Interviewer: The target is an ATPase from Flavobacterium: MIKDLHSFVKISVPVCEVFPHFFTFNLLKVFEDLWYVPKFLSPTFKNNFSKPGTGDYIVYFDDDSTARYQLLTLKPDISFSTQINDFSSIRFIGLEFVECHFSFSEQGEVKTNIQLKCVFKLRSRFWGLLFKTLAIKKTHRNLDTFLIQTAKEYEQFSLIKNKNVL

The starting minibinder is: EREREREVYQAYFDFVLIMARQEGDDDMIDRIERIERAGKSSPELFHELREAYRVLRRRYRERERRQ

The two are predicted to dock like this:
């Protein structure tokens, strides 16, 4: 069973400035505030959990479980998509994967429209109903909050850099 | 604040490294990895990564046209 969540934001920054920022592991942090999700341990470039720059990572959670995080597509300044799958924790037994699609469009040269579609593949109709009843609203709210906060952070970073250059 | 700024730089580093590996640009890969090991300040690191992104984006567009 598939459940889709959609979110969008507009940001007053050119697409070439914002696209790399959204290409992050930060999306995994959206889910760690959910009461049923263990905390995500961020990979670091100094750790050997995953090699940076490969687009295919093993991510670790604070309950010693793992998952696979894959970059599926990358079109610089246009779109990218990722999938997290192969969860080792029984907490995710009903979840086959989460697949996120980011789409970027520029309005003029100074604004970027960002659309995010998160696809949840549940292993059965039972797990789909359970997710819909207990988790989907909180997950959607966290996703909207993440997108808005990330956009605001990058607007501030872009403005600070422009001032520092001048 | 400082933690989030570090996460942003780490994500940018991972992003440009992915692009460099997709383009097969061994010199750029070595350059990007040296930047990380040098432990430079965050503003200098971000500037270096942005410049690397501009080069790699141009090469990606050229490669896509040539197939």
């Amino acid at each position: 069973m598939i459940k889709d969540l959609h979110s969008f934001v507009k940001i007053s920054v050119p697409v070439c400035e914002v696209f790399p920022h959204f290409f992050t592991f930060n999306l995994l942090k959206v889910f760690e505030d959910l009461w049923y999700v263990p905390k995500f341990l961020s990979p670091t470039f100094k750790n050997n959990f995953s090699k940076p720059g490969t687009g295919d990572y093993i991510v670790y959670f604070d309950d010693d479980s793992t998952a696979r995080y894959q970059l599926l597509t990358l079109k610089p300044d246009i779109s990218f998509s990722t999938q997290i799958n192969d969860f080792s924790s029984i907490r995710f037994i009903g979840l086959e994967f989460v697949e996120c699609h980011f789409s970027f469009s520029e309005q003029g040269e100074v604004k970027t429209n960002i659309q995010l579609k998160c696809v949840f593949k549940l292993r059965s109709r039972f797990w789909g109903l359970l997710f819909k009843t207990l988790a989907i609203k909180k997950t959607h709210r966290n996703l909207d909050t993440f997108l808005i906060q990330t956009a605001k952070e990058y607007e501030q970073f872009s403005l600070i850099k422009n001032k520092n250059v001048l | 604040e400082r933690e989030r700024e570090r996460e942003v730089y780490q994500a940018y580093f991972d992003f440009v490294l992915i692009m460099a590996r997709q383009e097969g640009d061994d010199d750029m890969i070595d350059r990007i990895e040296r930047i990380e090991r040098a432990g430079k300040s965050s503003p200098e690191l971000f500037h270096e990564l942005r410049e690397a992104y501009r080069v790699l984006r141009r090469r990606y567009r050229e490669r896509e046209r040539r197939q």

Designer: Every structure and binding effect here is a computational prediction, not a measurement.

Interviewer: Take the binder edits Arg2Ser/Arg4Leu/Ile18Phe. Is predicted binding stronger or weaker?

Designer: Stronger, and this becomes the reference. In helix 1, Leu4 trades a salt bridge with target Glu153 for packing against Glu153, Gln156 and Phe157. As the pose shifts, the larger Phe18 leaves target Gly53, keeps Phe23 and Leu71, and reaches Phe45, Phe49 and Leu74. Position 2 makes no lasting contact. Better hydrophobic packing probably helps, but the edits share the credit.

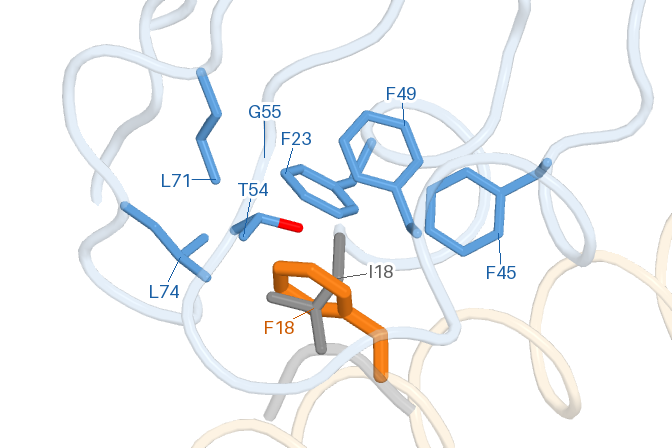
Ile18Phe near target Phe23, Phe45, Phe49 and Leu71, with the old side chain gray, the new orange and target residues blue. The close-ups each come from a single predicted structure, whose polar contacts are dashed; some don't hold up in repeat predictions, and the text doesn't count them.

Interviewer: Should I expect Leu4Arg/Arg31Val/Glu62Arg to leave binding intact, or change it?

Designer: Expect it intact; the reference stays. Arg4 touches only target Glu153, so leucine's wider contact seems dispensable here. Positions 31 and 62, in helices 2 and 3, stay off the target.

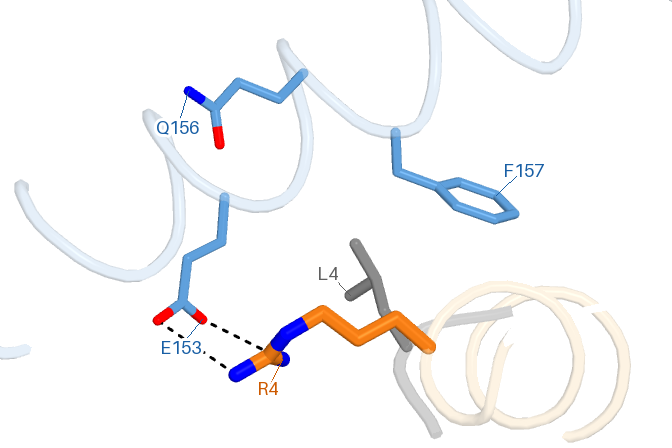
Leu4Arg beside target Glu153, Gln156 and Phe157.

Interviewer: With Phe15Tyr/Arg21Ala/Phe46Tyr, would the binder hold on more firmly?

Designer: No, far less firmly in the prediction. Tyr15 in helix 1 keeps target Phe19, Pro20 and Phe23, but its hydroxyl may suit that nonpolar patch poorly. Ala21 loses arginine's hydrogen bond to the target's Ser50 backbone, and Tyr46 in helix 3 loses target Phe157. Any could contribute.

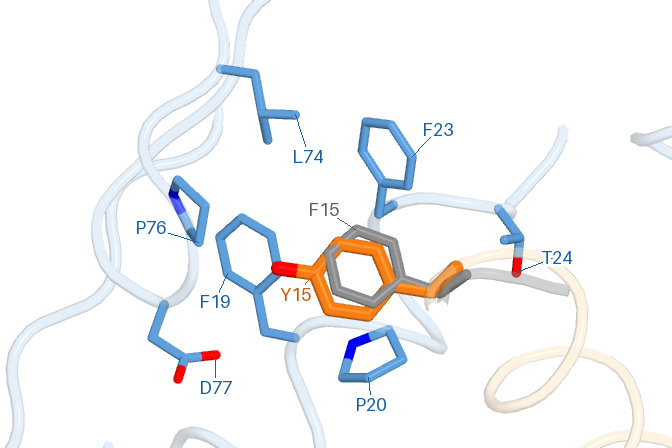
Phe15Tyr among target Phe19, Pro20 and Phe23.

Interviewer: Is Ala11Leu/Arg50Glu/Arg57Lys predicted stronger or weaker?

Designer: Neither; about equal, so it is dropped. Leu11 in helix 1 packs against target His21, Thr24 and Phe25, where alanine only grazed the surface. In helix 3, Glu50 swaps a salt bridge with target Glu17 for one with Lys161, but now faces Glu17's like charge. Lys57 preserves the bridge to target Asp77.

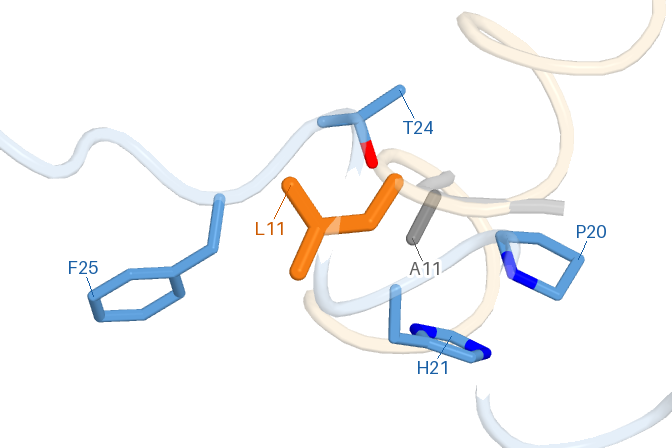
Ala11Leu near target His21, Thr24 and Phe25.

Interviewer: Should I expect Glu7Asn/Val8Ile/Arg21Lys to change binding?

Designer: No, expect little change, and the reference stands. Along helix 1, Asn7 removes a like charge near target Glu153, Ile8 meets target Tyr154 and Phe157 as valine does, and Lys21 loses target Ser50. Small gains and losses may cancel.

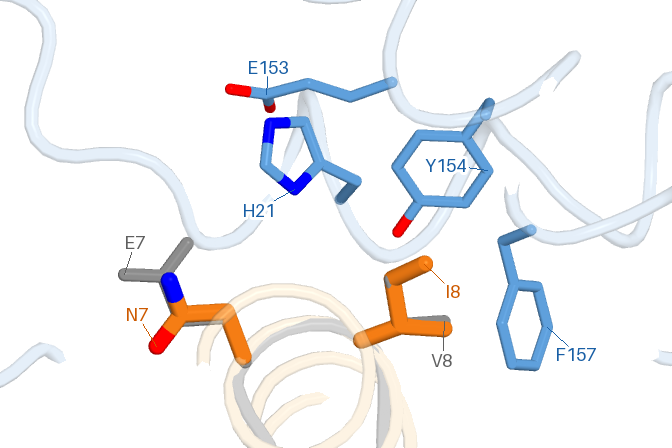
Val8Ile and Glu7Asn near target Glu153, Tyr154 and Phe157.

Interviewer: Would Arg61Tyr give a firmer hold?

Designer: Yes, a firmer predicted hold, making it the reference. Late in helix 3, arginine's salt bridge with target Asp77 gives way to a ring against Pro76 and Ile78 and a hydrogen bond to Pro76's backbone. Binder Arg57 already pairs with Asp77, so packing may be worth more than another charge.

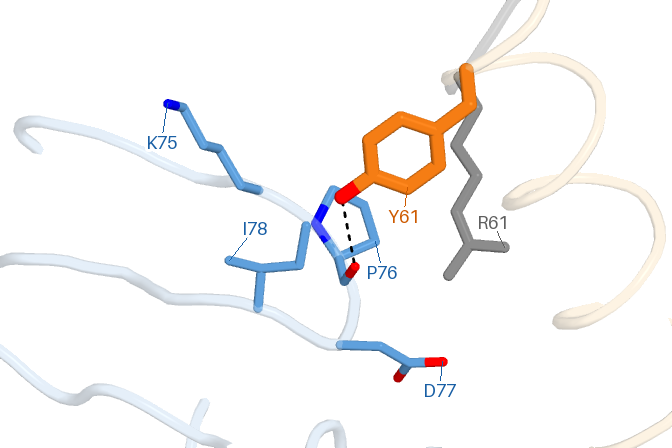
Arg61Tyr beside target Pro76, Asp77 and Ile78.

Interviewer: And Tyr12Asp/Phe15Tyr/Tyr60Lys: stronger or weaker?

Designer: Predicted far weaker, with no reliable pose for reading new contacts. In the reference, Tyr12 in helix 1 hydrogen-bonds to the backbone of target Cys16, and Tyr60 in helix 3 to that of Leu74; both also pack against prolines. Phe15Tyr again accompanies a large drop, which is suggestive but not proof.

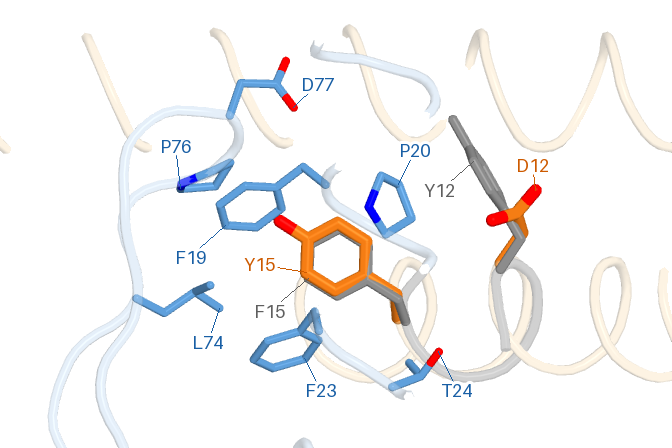
Phe15Tyr and Tyr12Asp with target Phe19, Pro20 and Phe23.

Interviewer: Should I expect Tyr9Leu/Arg57Lys/Tyr60Trp to leave binding intact?

Designer: Expect a change for the better; this is the new reference. Trp60 gives up tyrosine's hydrogen bond but covers target Leu74 as well as Pro76. Lys57 keeps target Asp77 and adds Pro76, while position 9 in helix 1 has no steady contact. The broader ring is a plausible cause, though not isolated.

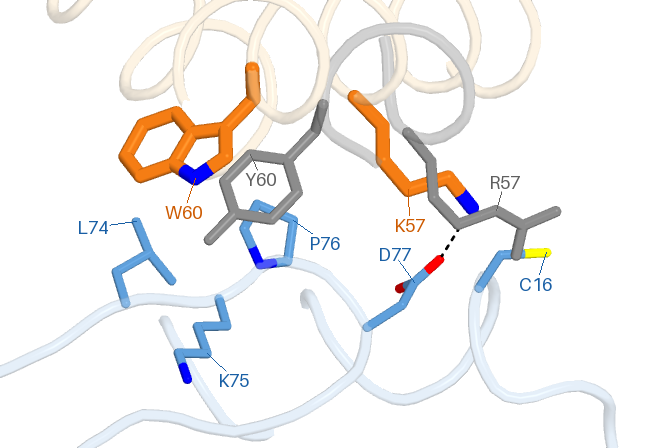
Arg57Lys and Tyr60Trp near target Leu74, Pro76 and Asp77.

Interviewer: Would the binder grip more firmly with Arg50Lys?

Designer: No, about as firmly in the prediction, so arginine stays. Either side chain bridges to target Glu17 while sitting near the like charge of Lys161.

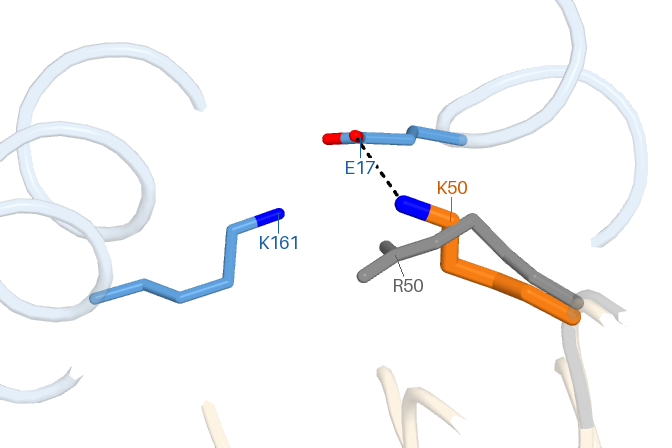
Arg50Lys with target Glu17 and Lys161.

Interviewer: Which word fits Gln10Phe/Phe15Lys/Trp60Val, stronger or weaker?

Designer: Weaker, as modelled, and the pose differs. Phe10 in helix 1 finds target Thr44 and Phe49, where glutamine only brushed Lys46. But Lys15 leaves target Phe19 and Pro20, bringing a charge toward Leu71 and Leu74, and the small Val60 loses Leu74. Losing those rings probably outweighs the added one.

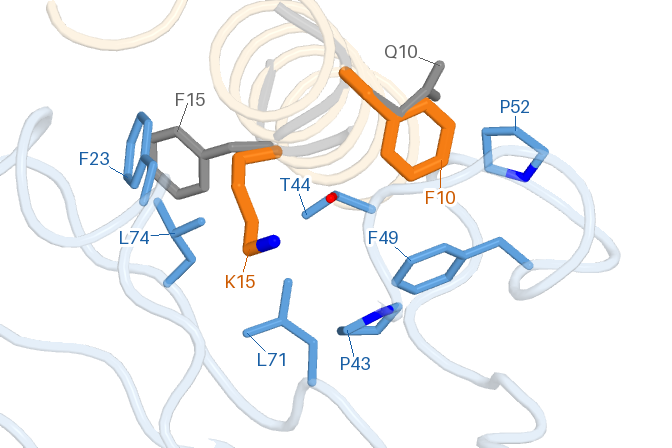
Phe15Lys and Gln10Phe near target Phe23, Thr44 and Phe49, with the old binder laid onto the new pose.

Interviewer: Should I expect Leu4Phe/Tyr12Asp/Gln22Arg to change binding?

Designer: Yes, expect an improvement, which becomes the reference. Phe4 adds target His21 and Tyr154 to leucine's Glu153 and Phe157. Further along helix 1, Arg22 hydrogen-bonds to the target's Gly53 backbone, where glutamine hardly touched anything, and binder Phe18 settles against that same loop. Asp12 gives up tyrosine's hydrogen bond and packing, apparently an affordable loss.

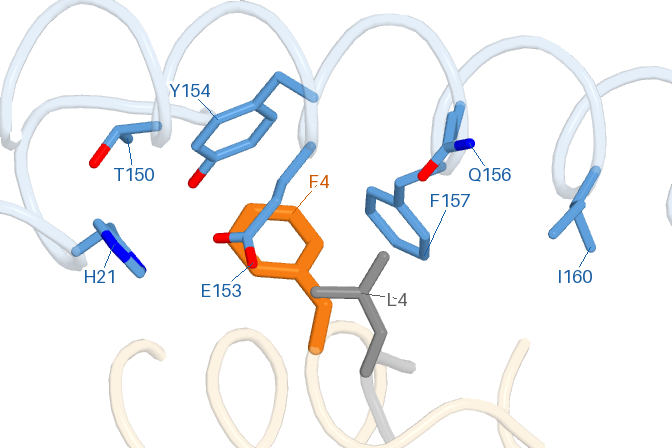
Leu4Phe among target His21, Glu153, Tyr154 and Phe157.

Interviewer: Would Arg22Gln alone hold the target more firmly?

Designer: No, less firmly in the prediction. Glutamine keeps the hydrogen bond to target Gly53 but no longer packs there, and binder Arg21 loses target Pro52. Arginine's longer chain seems to provide more than the bond.

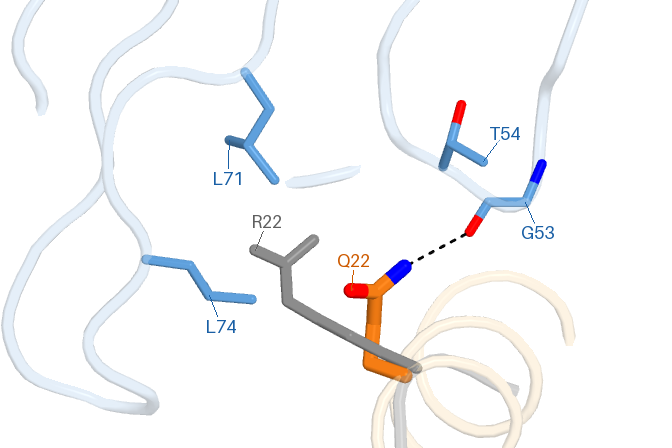
Arg22Gln beside target Gly53 and Thr54.

Interviewer: Is Phe18Ala stronger or weaker?

Designer: Predicted far weaker. The ring spans target Phe23, Phe45, Leu71 and the loop from Gly53 to Gly55; alanine reaches only Phe23. Binder Arg22 also loses Gly53, suggesting that Phe18 both fills this hydrophobic site and steadies its neighbors.

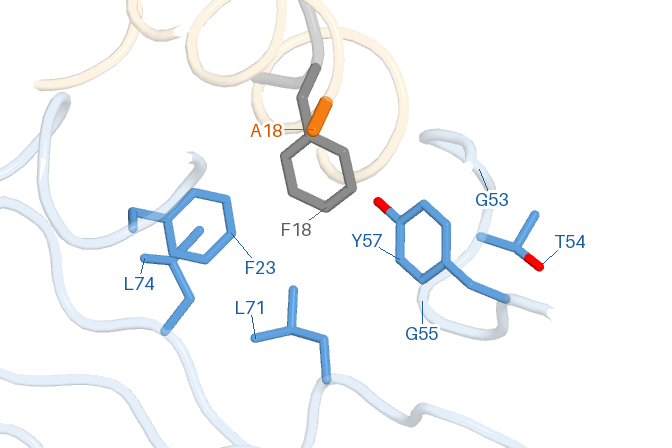
Phe18Ala near target Phe23, Gly53, Gly55 and Leu71.

Interviewer: Should I expect Phe4Leu/Phe13Tyr/Arg22Gln to leave binding intact?

Designer: Expect a change for the worse. Leu4 retains only target Phe157, and both Gln22 and binder Phe18 come away from target Gly53. Position 13 in helix 1 has no steady contact either way. Arg22Gln is unfavorable alone, so leucine's share is unclear.

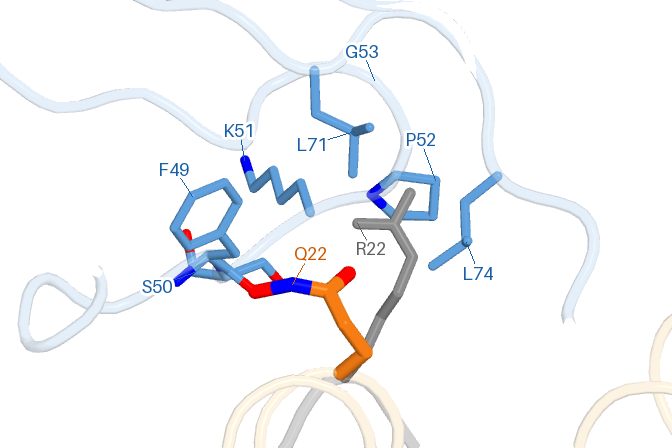
Arg22Gln near target Lys51, Pro52 and Gly53.

Interviewer: Would Phe4Leu/Val8Ile/Ala11Gly tighten the hold?

Designer: No, the modelled hold loosens. Leu4 keeps only target Glu153, while Ile8 matches valine's contacts. Gly11 trades packing on target His21 for a backbone hydrogen bond with Thr24. I suspect the lost ring, although glycine can also destabilize a helix.

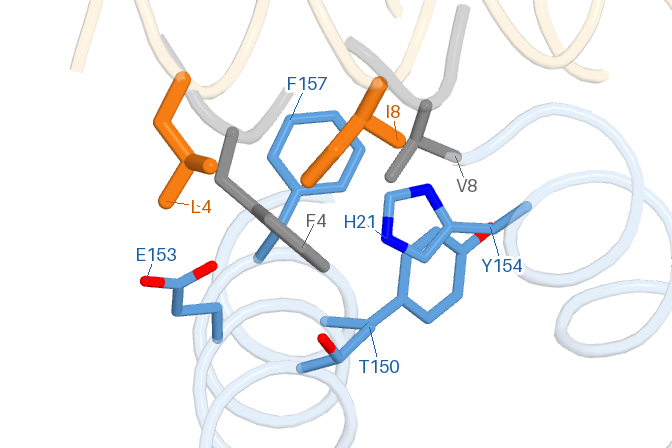
Phe4Leu and Val8Ile near target His21, Glu153, Tyr154 and Phe157.

Interviewer: Stronger or weaker for Ala11Gly/Phe13Tyr/Arg50Lys?

Designer: Neither; predicted about equal, so the reference stays. Gly11 loses target His21, which binder Val8 picks up, Tyr13 stays clear, and Lys50 still bridges to target Glu17. Binder Phe18 leaves the target's Gly53 loop at no evident cost, which the contacts don't explain. Glycine seems tolerated, pointing to Phe4Leu in the previous trial.

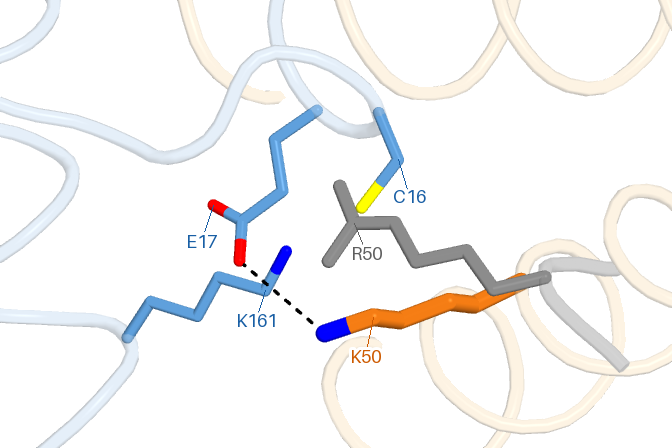
Arg50Lys near target Cys16, Glu17 and Lys161.

Interviewer: Which design is best overall?

Designer: The reference established by Leu4Phe/Tyr12Asp/Gln22Arg, predicted to bind far better than the start, with a confidently modelled interface: ESEFEREVLQADFDFVLFMARREGDDDMIDRIERIERAGKSSPELFHELREAYRVLKRRWYERERRQ

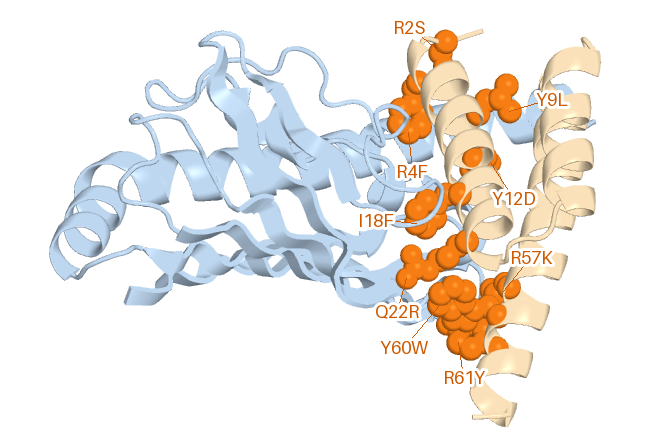
The final complex, with the target pale blue, the binder pale orange and side chains that differ from the start as orange spheres.

Interviewer: What does this target want from a binder?

Designer: The predictions favor aromatic packing from helices 1 and 3. Binder Phe18, against target Phe23, Phe45 and Leu71, has the clearest support. Phe15 on target Phe19, Pro20 and Phe23, and Phe4 by target Tyr154 and Phe157, look valuable too, though they only change alongside other edits.

At the target's surface around Pro76, the predictions favor Tyr61, probably Trp60, and a positive charge at binder position 57 for Asp77. They also prefer arginine to glutamine at binder position 22, against target Gly53. Binder positions 11 and 50 appear forgiving.

They argue against shrinking Phe18 and, less certainly, against shrinking the rings at 4 and 60 or putting a hydroxyl or charge at 15.